Scientist: The target is arsenate reductase: MQIYHNPRCSKSRTALEQAEAFAEKQGESLEVIEYLKTPPTLAELKTLAKQLDTPLRSLVRENEDEYAQLNLAAASDDALLKAIAEHPKLLQRPVLVRDGKATIGRTPEALDAFLK

The starting antibody Fv, numbered sequentially along each chain, is: VH: QVQLVQSGAEVKKPGSSVKVSCKASGGTFSDSLTSWVRQAPGQGLEWMGWIAPTFGMLNYAQKFQGRVIITADESSNTAYMELNSLKSEDTAVYYCAKQPPYTRYNGNLYFSLKFDIWGQGTMVTVSS VL: DIVLTQTPLSLPVSLGDQASISCRSSQSLFQSIFKNLLHWYLQKPGQSPKLLIYKVSNRASGVPDRFSGSGSGTDFTLKISRVEAEDLGVYFCSQATENQSTTFGAGTKLELK

This is the structural model for those sequences.
């Protein structure tokens, strides 16, 4: 299982704690990726977008200055993913990945549904 | 469930070597760490080293550095511990143990070294 | 190397007693990512060790709730609220820090009076 993590985000810290507990219980490896230090590549973002249980646009943070500056509201899916690759702050977090599926773990409901 | 089955008891002369096998069955031998721990009669537990075959990583306890060789064969789900230059004080039960898979944090591997699966033990007796 | 000192080395009890076992580390077990990697094992006569508690206070699968662990830094405790016959044997603490070696305490023998 993988988690794209920002330690300065409270929702990301909560998700990491639950992912750690779940991986321990399952006897499963956990990869923690601080995406601001080790940014995902465009290829990795394309894979995430296919694995995600929500629309691709849910991967982008609309409240970042770069969202407006790069006019991402009007951007194609490919342009969105390129923007995230070039500006990792745009990535919505946390993103959990397990068994070819991904979710944005920002709510208890999303985490509970994904970690079963 | 995963089970660890070790090779049988051995009697050895001082100065010789022993190689103990530890085969995992009933599950997959993936991404996990295998440790070797020994226990002399009436004594406590002594960690000897571990191997993480997927990453080509080894760690030996300082006491055994230069005498112990830990290897693994991923195709047969078997780990091996070889102890060389045997002495009478090496008389012990030798255990293999496994922990859950690793956590990787920012490319760095972390092992909890909590051993939740143990082999049955292999008695090695060193006598002249 | 980190040294784990267990006290007492022998703990005579009656069935139904509360038991408490101490493990003291020569160095603090706080680490940046995996804090307090301290584990407890029970070894019954003629058997392999069995994991009881991991990471100070987490019970392993199938371990009864009469077992509890606590502590942080250098001082750790295993408690048994009501000792049963199946709890007799030798208890070991162990530690790990950030892919370093592991060490074990010398053991505490829980035995009938």
């Amino acid at each position: 299982m993988q988690i794209y993590h920002n330690p300065r985000c409270s929702k990301s810290r909560t998700a990491l704690e639950q992912a750690e507990a779940f991986a321990e219980k399952q006897g499963e490896s956990l990869e923690v990726i601080e995406y601001l230090k080790t940014p995902p590549t465009l290829a990795e973002l394309k894979t995430l977008a296919k694995q995600l249980d929500t629309p691709l646009r849910s991967l982008v943070r609309e409240n970042e200055d770069e969202y407006a500056q790069l006019n991402l509201a009007a951007a194609s899916d490919d342009a969105l993913l390129k923007a995230i690759a070039e500006h990792p702050k745009l990535l919505q977090r946390p993103v959990l990945v397990r068994d070819g599926k991904a979710t944005i773990g920002r709510t208890p409901e999303a985490l509970d549904a994904f970690l079963k | 469930q995963v089970q660890l089955v070790q090779s049988g008891a051995e009697v050895k002369k001082p100065g010789s070597s022993v190689k103990v096998s530890c085969k995992a069955s009933g599950g997959t031998f993936s991404d996990s760490l295998t440790s070797w721990v020994r226990q002399a009669p009436g004594q406590g537990l002594e960690w000897m080293g571990w191997i993480a075959p997927t990453f080509g990583m080894l760690n030996y306890a300082q006491k055994f550095q230069g005498r112990v060789i830990i290897t693994a064969d991923e195709s047969s789900n078997t780990a091996y511990m070889e102890l060389n230059s045997l002495k009478s004080e090496d008389t012990a039960v030798y255990y293999c143990a496994k922990q859950p898979p690793y956590t990787r944090y920012n490319g760095n591997l972390y092992f909890s070294l909590k051993f939740d699966i143990w082999g049955q033990g292999t008695m090695v007796t060193v006598s002249s | 190397d980190i040294v784990l000192t267990q006290t007492p080395l022998s703990l005579p009890v009656s069935l139904g007693d509360q038991a408490s076992i101490s493990c003291r580390s020569s160095q603090s077990l706080f680490q940046s990512i995996f804090k307090n990697l301290l584990h407890w094992y029970l070894q019954k006569p003629g058997q392999s060790p069995k994991l009881l508690i991991y990471k100070v206070s987490n019970r392993a699968s199938g371990v009864p709730d009469r077992f509890s662990g606590s502590g942080s830094g250098t001082d750790f405790t295993l408690k048994i609220s009501r000792v049963e016959a199946e709890d007799l044997g030798v208890y070991f603490c162990s530690q790990a820090t950030e892919n370093q070696s592991t060490t074990f305490g010398a053991g505490t023998k829980l035995e009938l009076k």

Colleague: Every structure and outcome here is computed, so each verdict reflects a prediction rather than an assay.

Scientist: The first trial is VH Y102T+R104K+N106K with VL F34W. In CDR-H3, Y102 touches target S29 and pairs backbones with L30. R104 pairs with target L30 and V32 and rests against E31, while N106 pairs with V32 and hydrogen-bonds to E34's backbone. VL F34 grazes target E20. True or false: this variant binds less tightly than the starting template.

Colleague: True, it is predicted to bind less tightly, and its placement is uncertain. The three VH positions run along a target strand like an added β-strand. That pairing may be disturbed, but no single mutation can be blamed.

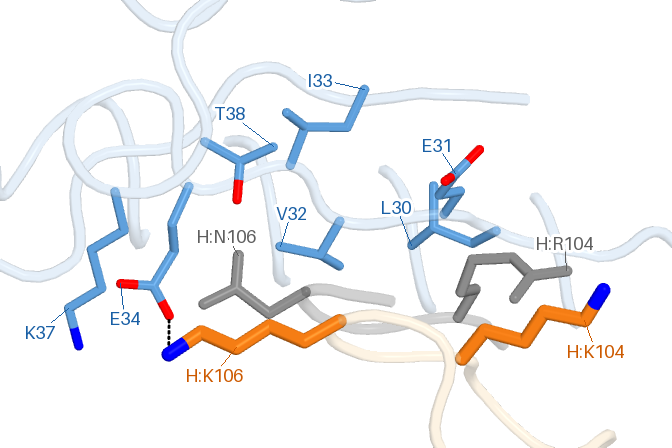
VH N106K and R104K near target L30 to E34, with old side chains gray, new ones orange and target residues blue. These views use one predicted model apiece and draw its polar contacts as dashes; a bond that most other predictions lack is treated as absent in the text.

Scientist: Next is VH Y105H+N106S+K114H with VL Y54S. VH Y105 lies against target V32 and hydrogen-bonds to E34, beside N106. VH K114 forms a salt bridge with target helix residue E24, which the framework residue VL Y54 also touches. Does this enhance binding?

Colleague: No, predicted binding falls, with no reliable pose. Histidine is mostly uncharged and serine is short, so the grip on target E24 may loosen.

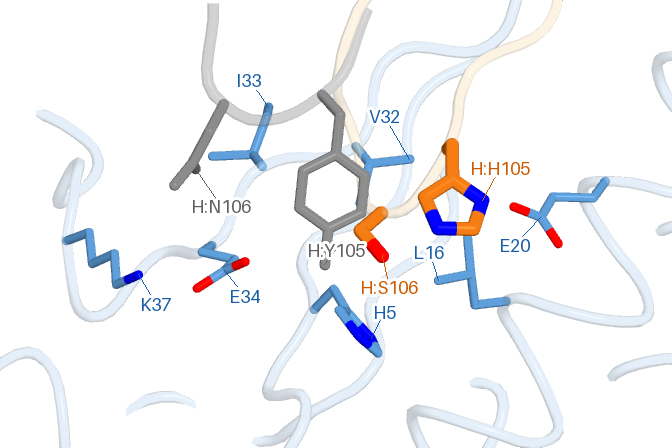
VH N106S and Y105H, overlaid on the template's pose, near target V32 and E34.

Scientist: Take VH Y105V+N106R+K114D with VL Y54S, at the same positions facing target V32, E34 and E24. Does that raise, lower or preserve binding?

Colleague: It lowers predicted binding and leaves the pose unresolved. Aspartate would face target E24 with a like charge, and valine cannot hydrogen-bond to E34. Either could contribute.

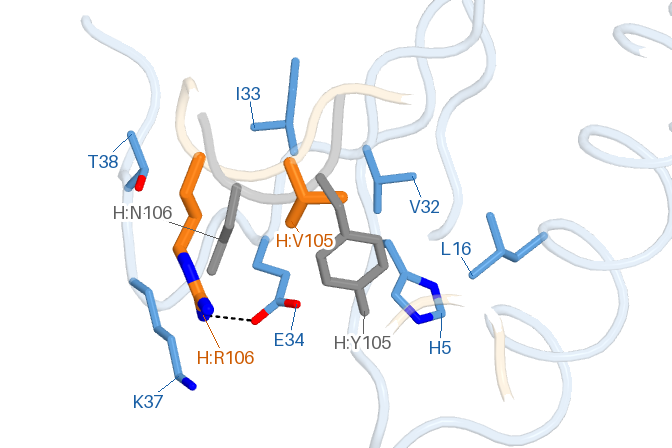
VH N106R and Y105V near target V32, E34 and K37.

Scientist: What happens with VH P100L+R104K+Y105F+N106R? P100 has no lasting target contact, while the others line the target strand from L30 to E34.

Colleague: Binding probably deteriorates, and no dependable pose emerges. Phenylalanine lacks the hydroxyl that can bond to target E34, though the other mutations may matter too.

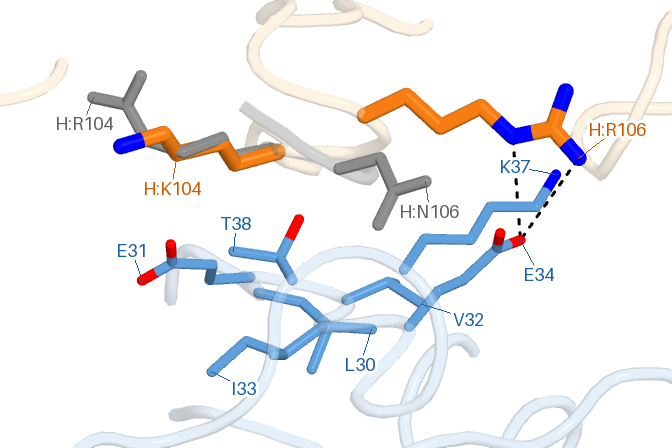
VH N106R and R104K near target E31, V32 and E34.

Scientist: Predict the consequence of VH D31E+T103N+Y105F+K114R. D31, in CDR-H1, brushes target S29, and T103 sits against L30. Y105 and K114 hold target E34 and E24.

Colleague: Probably weaker engagement, with the new contacts unclear. The tyrosine hydroxyl is lost again, and arginine may not reproduce lysine's geometry at target E24. Neither effect is isolated.

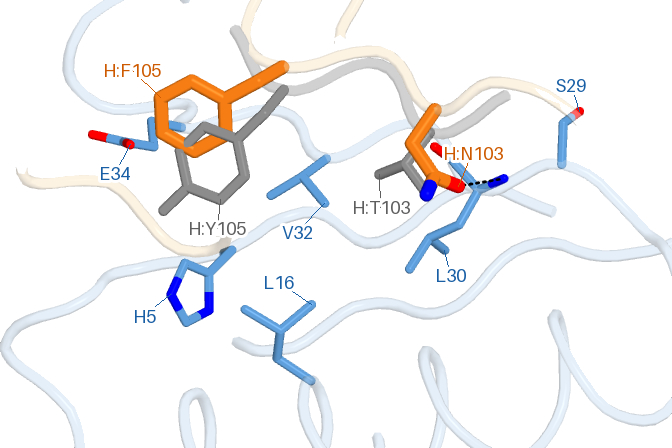
VH Y105F and T103N near target L30, V32 and E34.

Scientist: VH P101E changes a proline nestled against target G27, E28 and S29. True or false: it binds less tightly than the template.

Colleague: True, according to the prediction, which finds no settled pose. A negative charge beside target E28, with E24 nearby, is plausibly repelled.

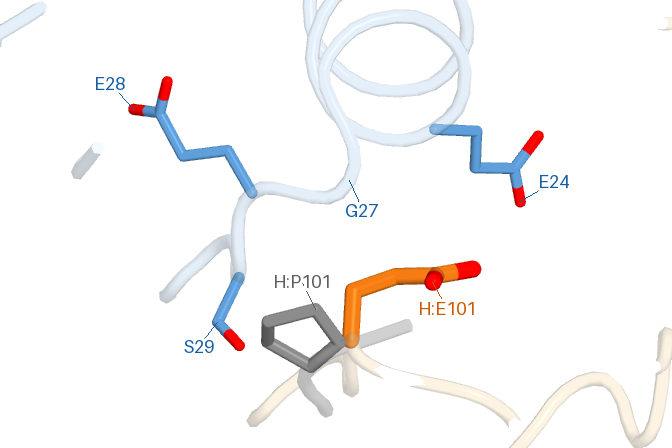
VH P101E near target E24, G27, E28 and S29.

Scientist: Does VH P100L+Y102I+Y105T with VL Y54L enhance binding? P100 makes no stable contact. The tyrosines meet target S29 and L30, V32 and E34, and E24, respectively.

Colleague: No, it is expected to reduce binding, and the pose is doubtful. Replacing these aromatic rings with smaller side chains may remove useful packing surface.

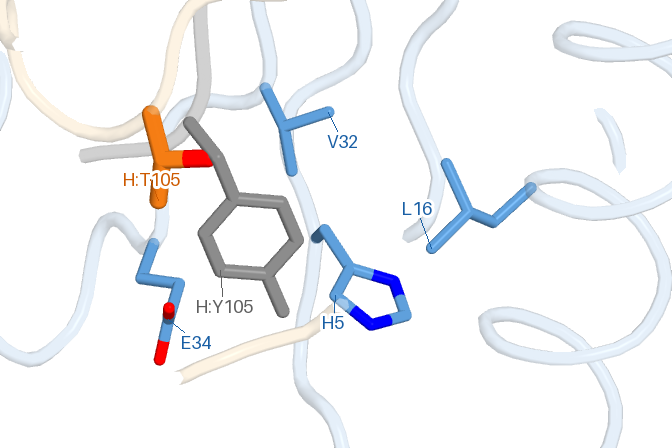
VH Y105T near target H5, L16, V32 and E34.

Scientist: Now VH N106K alone, where asparagine hydrogen-bonds to the backbone of target V32 and E34. Does it raise, lower or preserve binding?

Colleague: It lowers modelled binding, with no trustworthy placement. A long, positive side chain may fit poorly here, perhaps because target K37 is nearby. That could also contribute to the earlier losses with lysine or arginine at this position.

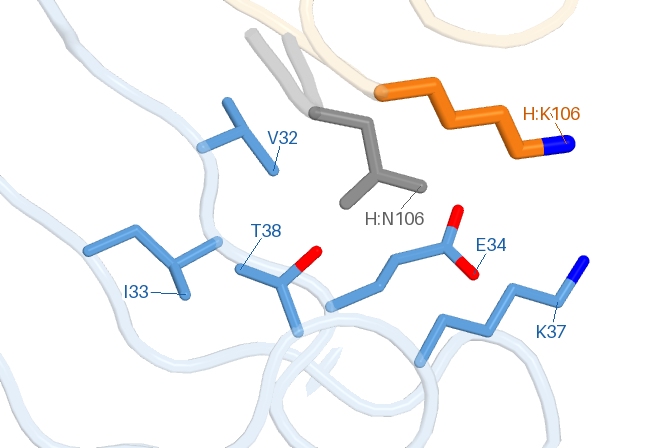
VH N106K near target V32, E34, K37 and T38.

Scientist: What happens with VH P101N, replacing the proline against target G27, E28 and S29?

Colleague: Predicted binding improves greatly, and this becomes the template. VH N101 keeps contact with target G27 and E28 but leaves S29, which gains a hydrogen bond from the backbone of VH Y102. Removing proline's rigid ring may let the loop settle against the strand, and asparagine does so without glutamate's charge.

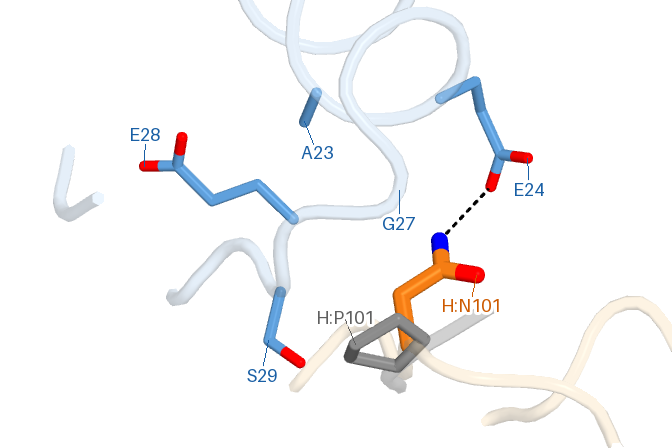
VH P101N near target G27, E28 and S29.

Scientist: Predict the consequence of VH R104Y on this template. The arginine pairs backbones with target L30 and V32 and lies against E31.

Colleague: Probably much weaker engagement, with no convincing pose. Tyrosine could in principle make the same backbone bonds, so I suspect the side chain matters: a flexible, positive one suits target E31 better than a neutral ring.

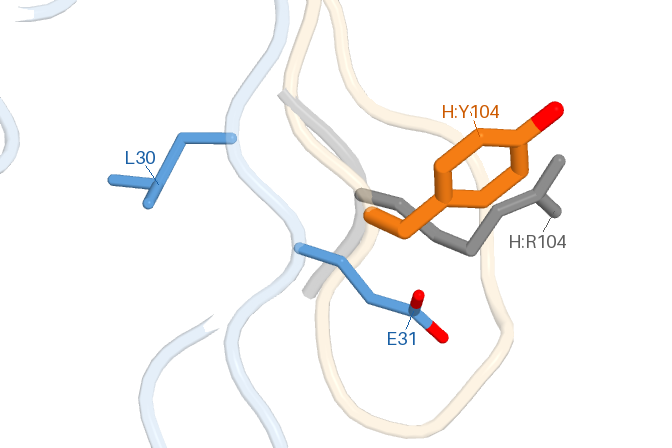
VH R104Y near target L30 and E31.

Scientist: VH Y105T+K114R changes the tyrosine on target V32 and E34 and the lysine bridging to E24. True or false: it binds less tightly.

Colleague: True, predicted binding is far weaker and the placement unreliable. Threonine keeps a hydroxyl but lacks tyrosine's reach and broad face. The arginine may share the blame.

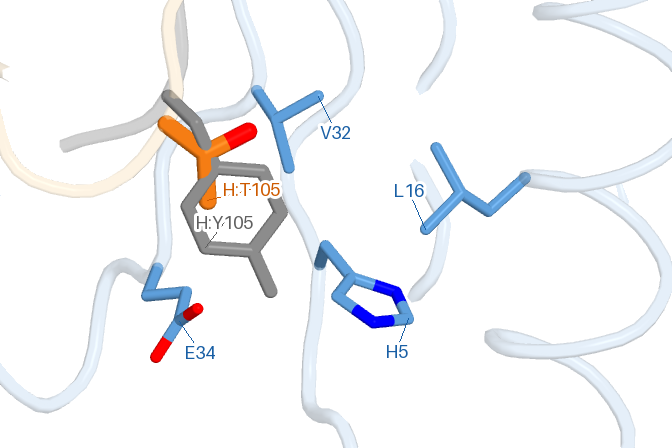
VH Y105T near target V32 and E34.

Scientist: Does VH Y102F+T103M+R104F+K114R enhance binding? Y102 bonds to target S29 and L30, and T103 now only skims L30 and V32. R104 meets target E31, and K114 meets E24.

Colleague: No, computed binding drops sharply, and the contacts cannot be assigned. Another ring replaces the positive charge beside target E31, which echoes VH R104Y without proving the cause.

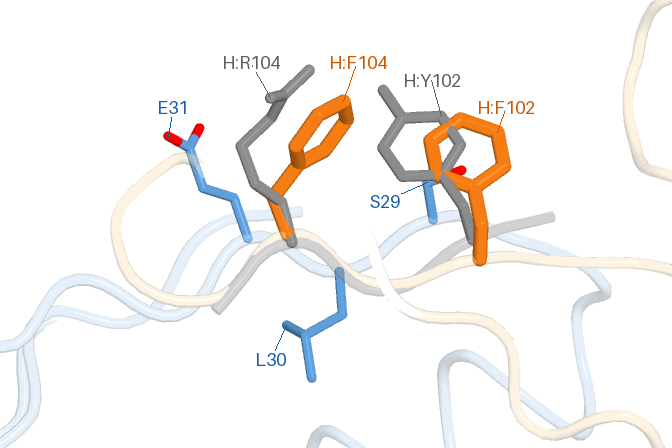
VH R104F and Y102F near target S29, L30 and E31.

Scientist: Does VH Y102R+Y105W+N106T+K114R raise, lower or preserve binding? The first three positions follow the target strand from S29 to E34, and K114 bridges to E24.

Colleague: It lowers predicted binding greatly, leaving no clear pose. Tryptophan may be too bulky against target V32, and it lacks tyrosine's hydroxyl. VH K114R also recurs among the losses, though never alone.

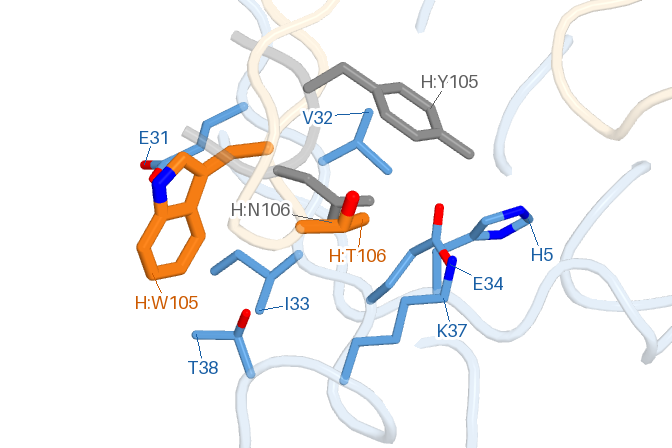
VH Y105W and N106T near target V32 and E34.

Scientist: What happens with VH Y102T+R104D+Y105P+S112D? The first three lie along target S29 to E34, and S112 lightly contacts E24.

Colleague: Binding probably deteriorates severely, with the pose in doubt. The aspartates would bring negative charge toward target E31 and E24, and proline could distort the paired strand.

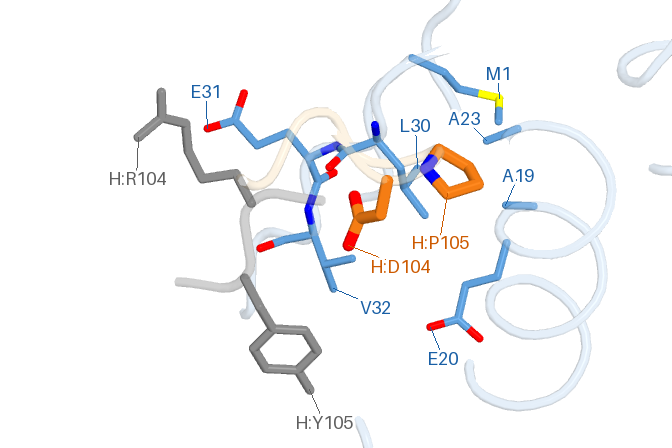
VH Y105P and R104D, overlaid on the template's pose, near target L30, E31 and V32.

Scientist: Predict the consequence of VH Y102T+T103W+N106D+S112Y. Y102 bonds to target S29 and L30, and T103 grazes L30 and V32. N106 bonds to target V32 and E34, and S112 brushes E24.

Colleague: Probably no real change in engagement, so the template stays. VH T102 keeps its backbone bonds and adds a hydrogen bond to target S29, so the ring seems dispensable there. VH W103 lies against target E20, L30 and V32. VH D106 keeps the pairing with target V32 but trades E34 for a hydrogen bond to T38. VH Y112 bonds to target E20 and rests on E24. Elsewhere, VH D31 and N101 gain hydrogen bonds to target S29 and the E28 backbone, respectively. Gains and losses may cancel.

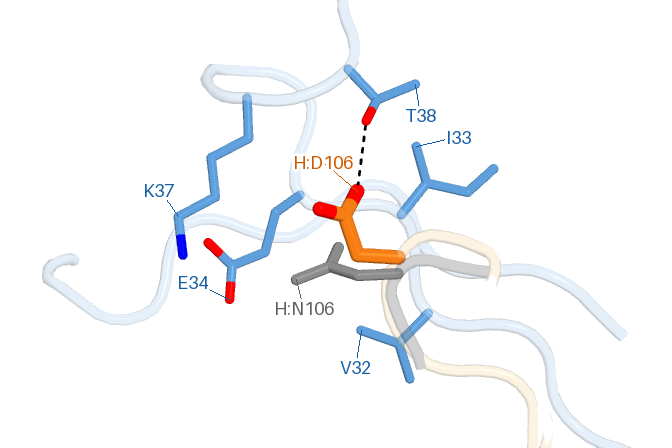
VH N106D near target V32, E34 and T38.

Scientist: In VH P100R+R104K, the proline skims target G27, while the old arginine pairs with L30 and V32 and touches E31. True or false: the variant binds less tightly.

Colleague: False, it is predicted to bind more tightly and becomes the template. VH R100 still only skims target G27, and VH K104 keeps the arginine's contacts and charge, so the contacts do not explain the gain. Extra positive charge near an acidic surface might help, but the two mutations cannot be separated.

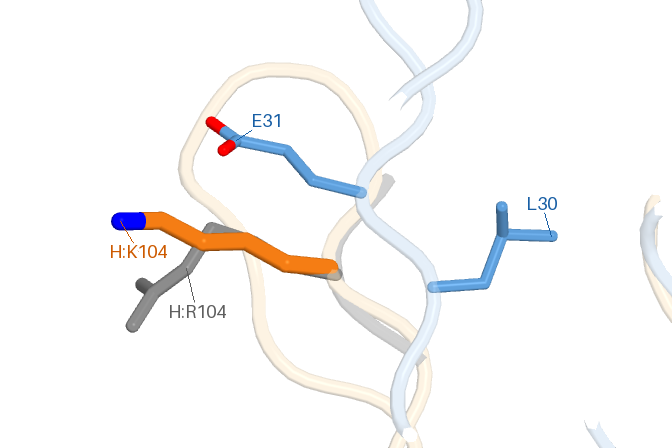
VH R104K near target L30 and E31.

Scientist: Does VH D31E+T103I+N106G+N108I enhance binding? Here D31 and N108 have no persistent target contact, T103 grazes target L30 and V32, and N106 bonds to V32 and E34.

Colleague: Yes, it enhances predicted binding and is carried forward. VH I103 rests against target E20, while VH E31 and I108 make no lasting contact. VH G106 gives up the hydrogen bonds and only brushes target V32. Isoleucine's added packing or glycine's flexibility may outweigh that loss, but no mutation earns the credit alone.

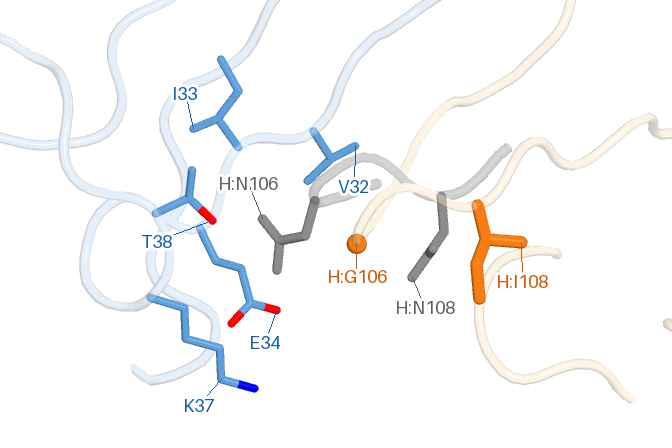
VH N106G and N108I near target V32, E34 and K37.

Scientist: Which design is best overall?

Colleague: That last one, VH D31E+P100R+P101N+T103I+R104K+N106G+N108I, with VL unchanged. It has a confidently modelled interface and is predicted to bind far better than the start: VH: QVQLVQSGAEVKKPGSSVKVSCKASGGTFSESLTSWVRQAPGQGLEWMGWIAPTFGMLNYAQKFQGRVIITADESSNTAYMELNSLKSEDTAVYYCAKQRNYIKYGGILYFSLKFDIWGQGTMVTVSS VL: DIVLTQTPLSLPVSLGDQASISCRSSQSLFQSIFKNLLHWYLQKPGQSPKLLIYKVSNRASGVPDRFSGSGSGTDFTLKISRVEAEDLGVYFCSQATENQSTTFGAGTKLELK

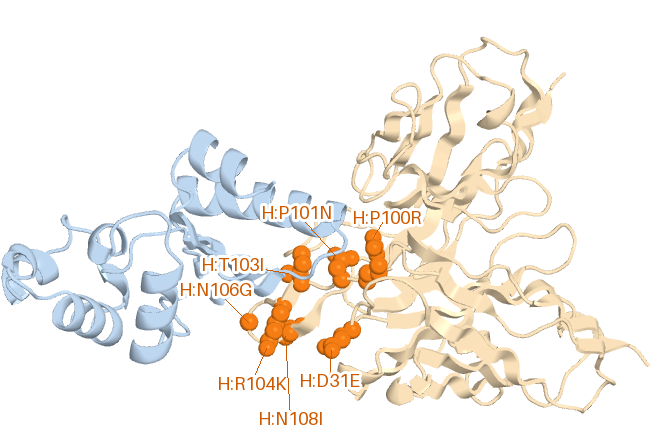
The final complex, with the target pale blue, the binder pale orange and side chains that differ from the start as orange spheres.

Scientist: So what does this target want from a binder?

Colleague: The predictions favor a CDR-H3 that pairs backbones with target L30 and V32 through VH 102 and 104. Neutral asparagine at VH 101, beside target G27 and E28, gives the clearest gain. VH 104 favors lysine or arginine next to target E31. VH Y105 covers target V32 and bonds to E34, and every variant replacing it fares worse, though always with other mutations present. Hydrophobic side chains appear acceptable at VH 103, as do glycine and aspartate at VH 106.

On the target helix, the best design holds E24 with a salt bridge from VH K114, a hydrogen bond from VH S112 and packing from VL Y54 and K55. VL K55 also forms a salt bridge with target E20.

The predictions argue against glutamate at VH 101, an aromatic ring at VH 104 and a long, positive side chain at VH 106. More tentatively, they disfavor replacing VH K114 or VL Y54, or placing acidic residues opposite the target's glutamates.